# Side-chain substitutions in a nanobody against a Cucumis cystatin

The target is a cystatin domain-containing protein from Cucumis.

Target sequence: MSIEEIHHRLKPIIDINDPHVQIIGKLAVEDHDSHNPGEKLKFVRVVNGLKSDKYIGPGFTEVILYHLVLEAKTNEEINWTYATKLEKVYSGCLIRHVFLSFEPVLPYNKP

Starting nanobody, numbered sequentially along the chain: EVQLVESGGGLVQPGRSLTLSCAASGFTVSVYNVGWYRQAPGKQRELVAAIFDDYIAEADSVKGRFTISRDNAKNSIYLQMNSLRPEDTALYYCAKIDLADTHLRDVSFVEYWGQGTQVTVSS

Computed backbone of the complex, before any changes:
Amino acid sequence: MSIEEIHHRLKPIIDINDPHVQIIGKLAVEDHDSHNPGEKLKFVRVVNGLKSDKYIGPGFTEVILYHLVLEAKTNEEINWTYATKLEKVYSGCLIRHVFLSFEPVLPYNKP
Amino acid sequence: EVQLVESGGGLVQPGRSLTLSCAASGFTVSVYNVGWYRQAPGKQRELVAAIFDDYIAEADSVKGRFTISRDNAKNSIYLQMNSLRPEDTALYYCAKIDLADTHLRDVSFVEYWGQGTQVTVSS
């Protein structure tokens, strides 16, 4: 459990279809692809997620923590579900996204 | 097609107020980063105020005097300018700003500009 997770209440994202939410999910897939050559994913959509209230991060930045569940297609055109954690960081007039994790949600696919 | 159409500029005396309007089409103002920039004669275009998510950024020179807002039903952006000064004289531009990583003071992150509306503050 990170220090940030200890300090912040997460609330459901009310409008999951908000383009702000959808774009950060797409950015998370793009970040994952940049670190995993040959295993590119096609972003489909953010399915649900949680976000924090604004908090003070490193260097007196203002931060919102996101935990998103998203769908993306594999090279084989199969939809998989992924969990991703990221921070949207505000520093004066600068807006950045810091990607913390990106992991498949393992299905229980027993015939 | 994205369009931004500013209005409401004019000639006013120092200390007076103006409201600038920007009618947007081709995108939804409530879900994108939007702002007002200005360019005085002989100067570079600079940020005046912007809305991004639930936050507002303002230039130090206008803080406490100018207020940016948006009206989602009219898909419009406003700039309320109070206590106007001669140094506020400029061409004012409405802008649509990138949703990804961005720096609001760096005009290279502006995706679309309006044509601008002139504000002149003079005795």
């Amino acid at each position: 459990m990170s220090i940030e997770e200890i300090h912040h209440r997460l609330k459901p994202i009310i409008d999951i279809n908000d383009p702000h939410v959808q774009i950060i999910g797409k950015l998370a897939v793009e970040d994952h692809d940049s670190h995993n050559p040959g295993e590119k994913l096609k972003f489909v959509r953010v399915v649900n997620g949680l976000k924090s209230d604004k908090y003070i991060g490193p260097g007196f930045t203002e931060v919102i923590l996101y935990h998103l569940v998203l769908e993306a297609k594999t090279n084989e055109e199969i939809n998989w579900t992924y969990a991703t954690k990221l921070e949207k960081v505000y520093s004066g007039c600068l807006i950045r996204h810091v990607f913390l994790s990106f992991e498949p949600v393992l299905p229980y696919n027993k015939p | 097609e994205v369009q931004l159409v500013e209005s409401g500029g004019g000639l006013v005396q120092p200390g007076r107020s103006l409201t600038l309007s920007c009618a947007a089409s081709g995108f939804t103002v409530s879900v994108y980063n939007v702002g007002w920039y200005r360019q005085a004669p002989g100067k570079q275009r600079e940020l005046v105020a912007a809305i991004f998510d639930d936050y507002i950024a303002e230039a130090d020179s206008v803080k406490g005097r100018f207020t940016i807002s948006r009206d989602n039903a009219k898909n419009s952006i406003y700039l309320q300018m109070n206590s106007l000064r001669p140094e506020d004289t400029a061409l004012y531009y409405c802008a649509k700003i990138d949703l990804a990583d961005t720096h609001l003071r760096d005009v290279s992150f502006v995706e679309y500009w309006g044509q601008g509306t002139q504000v002149t503050v003079s005795s």

All structures and binding effects described here are computed predictions, and none is an experimental measurement.

1. With the starting nanobody as the template, Leu104 to Asp in CDR3 is a predicted loss for binding. Leucine rests against target Cys93, and the two residues share a main-chain hydrogen bond. The aspartate variant cannot be placed reliably on the target, so the cause is uncertain, but a charged group is probably costly to desolvate at this nonpolar contact. Leu104 stays.

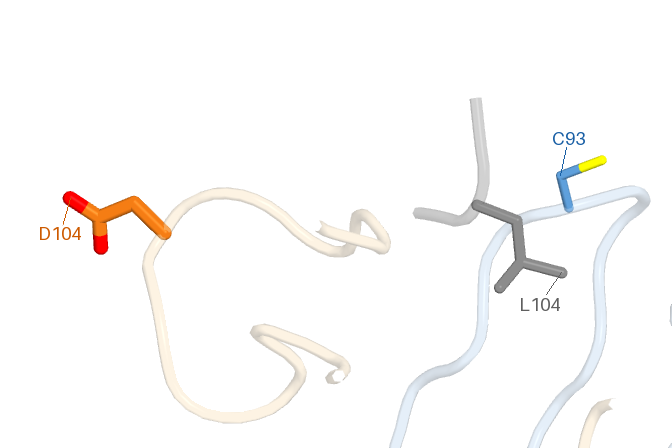
Leu104 to Asp is laid onto the template's pose, with the old side chain in gray, the new one in orange and target Cys93 in blue. These views use one predicted model apiece and draw its polar contacts as dashes; only those that persist from model to model count as bonds in the text.

2. The model indicates that Phe52 to Trp in CDR2 weakens the interface. The phenyl ring lies against target Tyr90 and Ile95, whereas the tryptophan variant has no dependable binding geometry. The larger indole may be hard to accommodate as this template sits on the target, and the substitution is dropped.

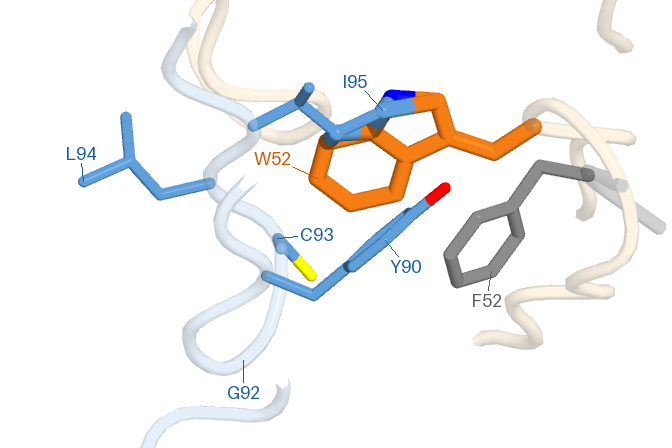
Phe52 to Trp is shown with target Tyr90, Gly92, Cys93, Leu94 and Ile95.

3. For the His103 to Asp variant in CDR3, predicted binding improves. Both residues touch target Leu94, and the differences appear elsewhere. Binder Tyr55 gains a hydrogen bond to the backbone of target Gly92, and binder Leu104 reaches target Ile95, while binder Val31 loses its backbone hydrogen bond to target His20. The shorter side chain may let the loops settle differently. This variant becomes the template.

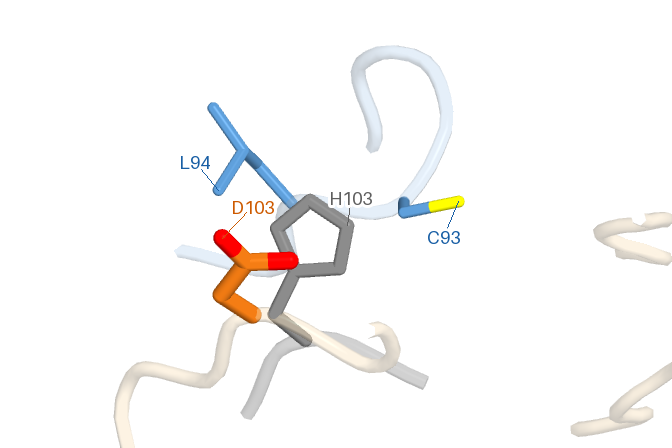
His103 to Asp is shown beside target Cys93 and Leu94.

4. Thr102 to Ile in CDR3 is computed to be binding-neutral. The main-chain hydrogen bond with target Ile95 survives, and isoleucine adds nonpolar contact with that residue. Binder Leu104, however, loses its own contact with target Ile95, so one interaction may simply replace another. The template keeps threonine.

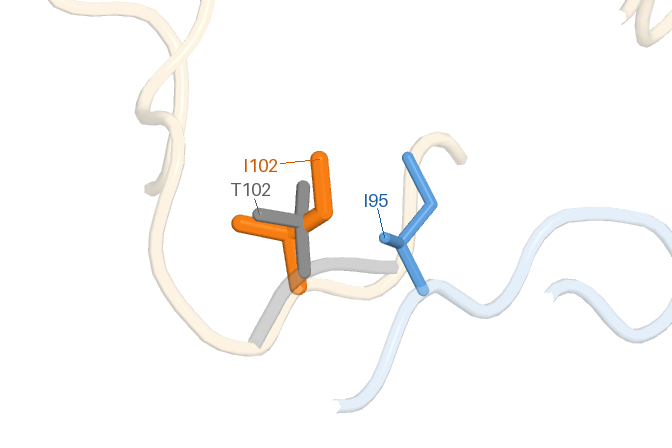
Thr102 to Ile is shown beside target Ile95.

5. According to the model, Thr102 to Trp greatly weakens the interface. Threonine pairs its backbone with that of target Ile95, but no trustworthy arrangement emerges with tryptophan. Threonine and isoleucine are both compact and β-branched, which suits an extended backbone, and a bulky indole may disrupt the pairing. Thr102 is retained.

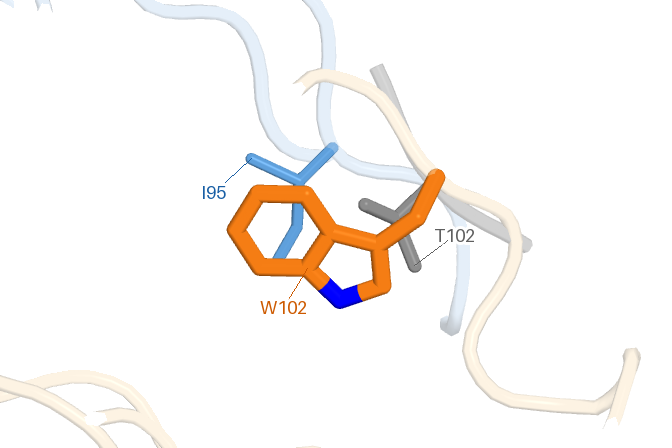
Thr102 to Trp is shown beside target Ile95.

6. For the Leu99 to Phe variant in CDR3, binding is expected to remain about the same. Either side chain lies against His20 and Ile23 on the target's helix. The aromatic ring finds no new partner and apparently offers nothing beyond what leucine supplies, so the template is unchanged.

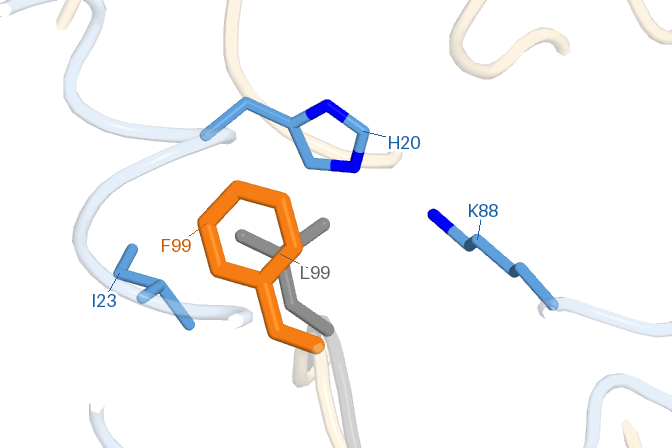
Leu99 to Phe is shown with target His20, Ile23 and Lys88.

7. Asp103 to Ile is a large predicted loss for binding. Aspartate's contact with target Leu94 might suggest a place for a hydrophobic residue, yet the isoleucine variant cannot be positioned with confidence. One possibility is that this position shapes CDR3, since aspartate suits turns that β-branched residues adopt poorly. Asp103 stays.

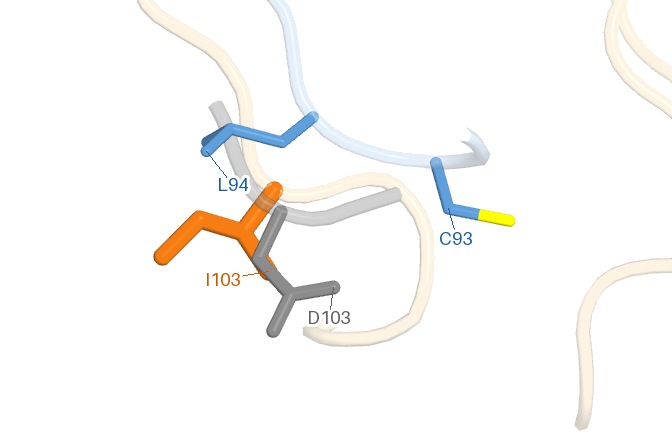
Asp103 to Ile is shown with target Cys93 and Leu94.

8. In the model, Asp103 to Gly severely weakens the interface. Glycine removes the side chain next to target Leu94, and the variant's placement is uncertain. Small size alone therefore seems not to explain aspartate's advantage over histidine and isoleucine. A short polar side chain may steady a loop that glycine leaves too flexible, and the template keeps it.

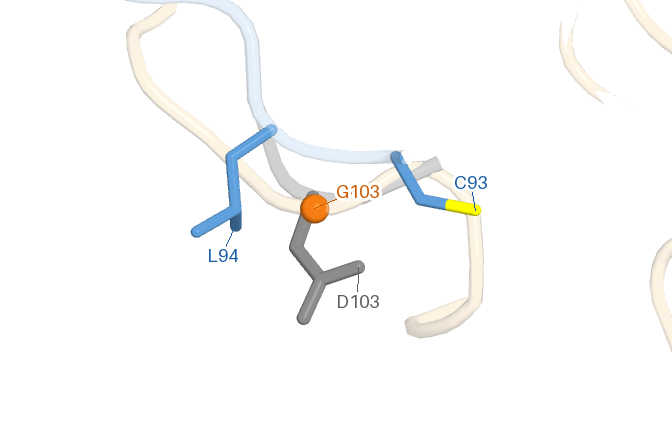
Asp103 to Gly is laid onto the template's pose beside target Cys93 and Leu94.

9. For the Leu104 to Trp variant, modelled binding persists essentially unchanged. Tryptophan preserves the main-chain hydrogen bond with target Cys93 and the packing against Cys93 and Ile95. A salt bridge also forms between binder Asp54 and target Lys54, without evident benefit. Together with the aspartate result, this suggests that nonpolar character matters more here than exact size. Leucine remains.

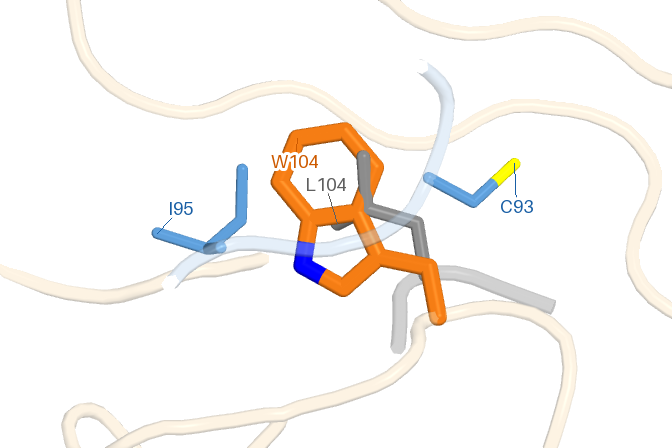
Leu104 to Trp is shown with target Cys93 and Ile95.

10. Phe52 to Trp, now on the template carrying Asp103, is predicted to be binding-neutral. Here phenylalanine touches target His20, Lys88 and Tyr90. Tryptophan keeps these partners and hydrogen-bonds to His20, while binder Leu99 loses contact with that histidine. The ring's altered surroundings may explain why the penalty seen in variant 2 disappears. The substitution is not carried forward.

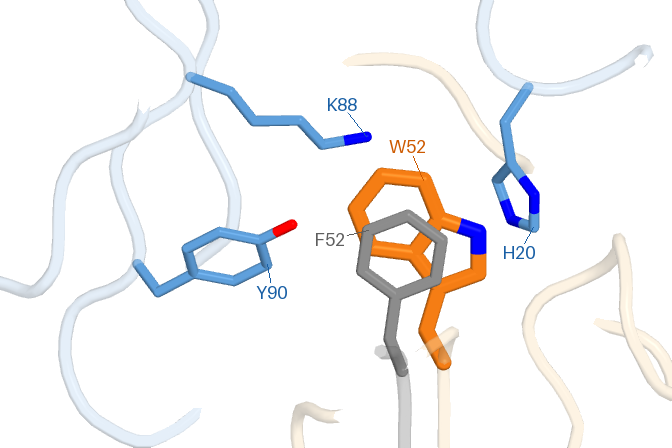
Phe52 to Trp is shown with target His20, Lys88 and Tyr90.

11. The model finds that Asp101 to Glu in CDR3 leaves the interface about as strong. Aspartate lies against target Arg96 and hydrogen-bonds to the backbone and side chain of target His97. Glutamate gives these up and only grazes target Ile95. In possible compensation, binder Val31 regains its backbone hydrogen bond to target His20, and binder Leu99 meets target Pro19. The template is unchanged.

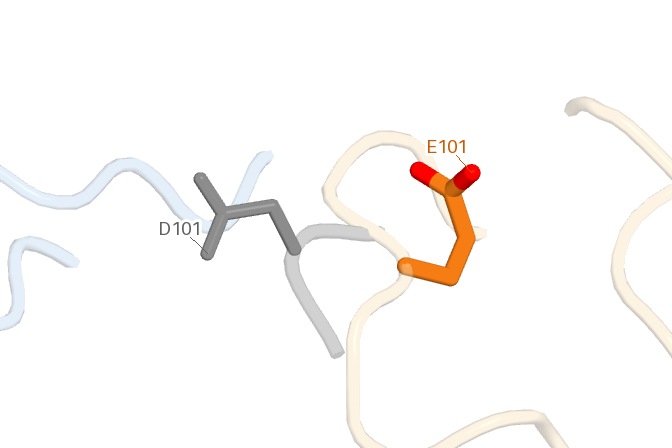
Asp101 to Glu is shown with the old binder laid onto the new pose.

12. For the Arg105 to Ser variant in CDR3, predicted binding holds roughly level. Serine touches target Cys93 just as arginine does, which suggests that this contact needs neither a long side chain nor a positive charge. The template keeps arginine.

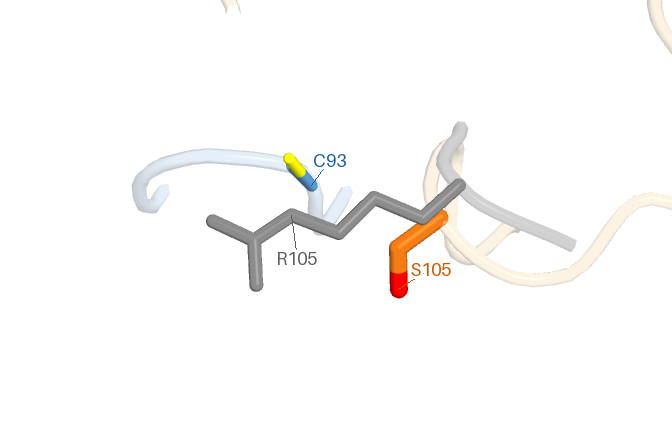
Arg105 to Ser is shown beside target Cys93.

13. Arg105 to Lys is binding-neutral in the prediction. Lysine conserves both the charge and the contact with target Cys93. As with serine, the guanidinium group appears dispensable, but replacing it brings no advantage and Arg105 stays.

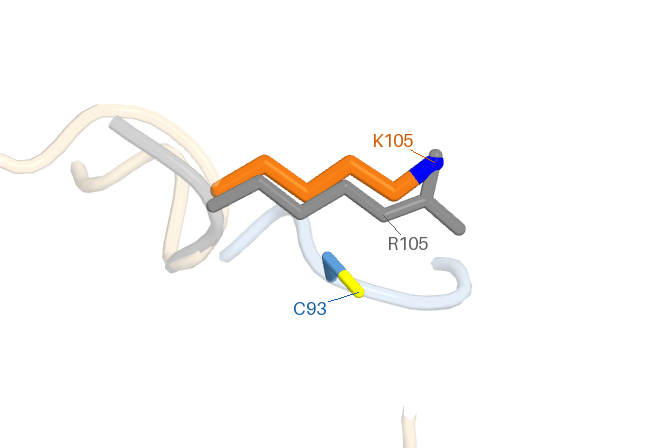
Arg105 to Lys is shown beside target Cys93.

14. The model indicates that Phe52 to Pro strengthens the interface. Phenylalanine touches target His20, Lys88 and Tyr90, whereas proline sits against the target's strand residues Tyr90 and Ile95. Its compact ring may fit this surface more closely than either aromatic residue, and its restricted backbone may help to set the shape of CDR2. This variant becomes the template.

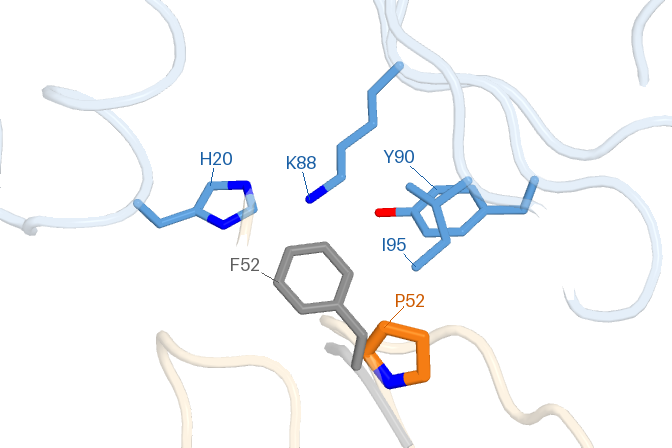
Phe52 to Pro is shown with target His20, Lys88, Tyr90 and Ile95.

15. For the Leu99 to Ser variant, binding is expected to stay much the same. Leucine spans target Pro19, His20 and Ile23, while serine reaches only Ile23. Since neither phenylalanine nor serine shifts the outcome, side-chain packing at this position probably contributes little. Leu99 is retained.

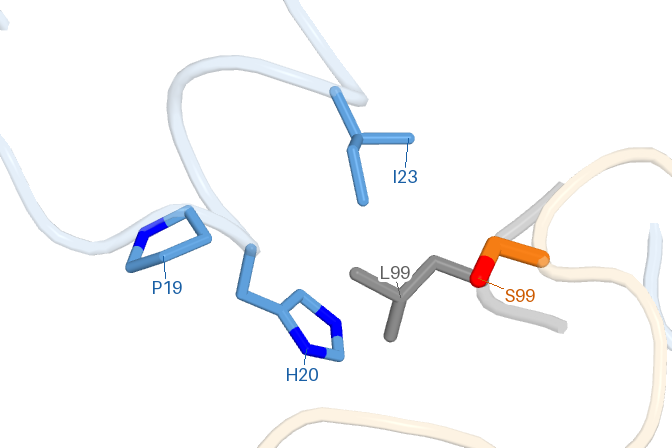
Leu99 to Ser is shown with target Pro19, His20 and Ile23.

16. Asp101 to Ala is a large predicted gain for binding. Alanine gives up aspartate's contact with target Arg96 and hydrogen bonds to target His97, and merely brushes target Ile95. Binder Ala100 gains contact with target Ile23. Binder Asp53 gains a backbone hydrogen bond to target His20, but loses its salt bridge to target Lys88 and hydrogen bond to target Tyr90. These contacts alone do not explain the result. Glutamate loses the same local interactions without improving, so removing charge or bulk may be what helps. Ala101 is kept.

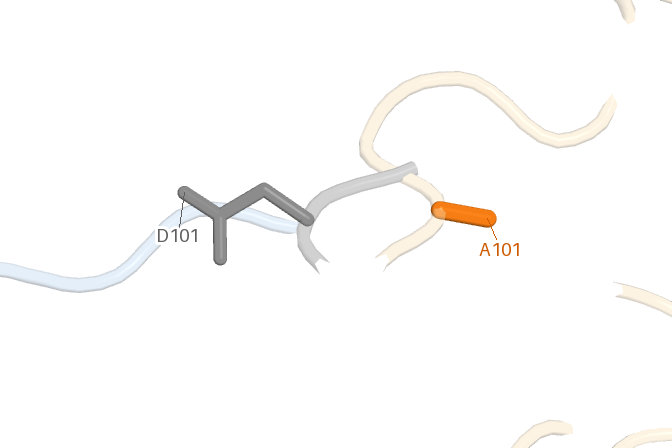
Asp101 to Ala is shown with the old binder laid onto the new pose.

Variant 16 is the best design overall, combining Phe52 to Pro, Asp101 to Ala and His103 to Asp. Its predicted binding is far better than that of the starting nanobody, and its interface is modelled with confidence.

Final sequence: EVQLVESGGGLVQPGRSLTLSCAASGFTVSVYNVGWYRQAPGKQRELVAAIPDDYIAEADSVKGRFTISRDNAKNSIYLQMNSLRPEDTALYYCAKIDLAATDLRDVSFVEYWGQGTQVTVSS

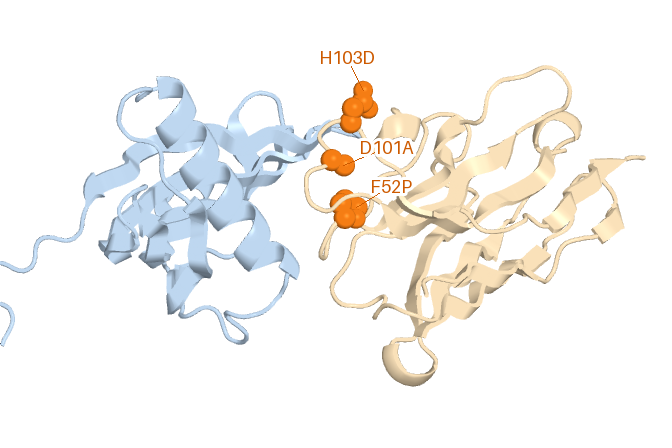
The final complex is shown with the target in pale blue, the binder in pale orange and the side chains that differ from the start as orange spheres.

The predictions favor a binder whose CDR3 pairs its backbone with the target, through position 102 to target Ile95 and position 104 to target Cys93. Binder position 102 suits a compact β-branched residue, threonine or isoleucine, and position 104 a hydrophobic one, leucine or tryptophan. Between them, aspartate is the best residue tried at 103, beside target Leu94. At binder position 101, small, uncharged alanine is preferred to either acid, even at the expense of hydrogen bonds.

In CDR2, the predictions favor compact Pro52 against target Tyr90 and Ile95. The target's helix, at Pro19, His20 and Ile23, is covered by binder residues 31 to 33, Asp53, Leu99 and Ala100. Of these only position 99 is varied, and like position 105 it tolerates quite different side chains. The binder residues to avoid are tryptophan at 102, isoleucine or glycine at 103, and aspartate at 104, while tryptophan at 52 is at best neutral.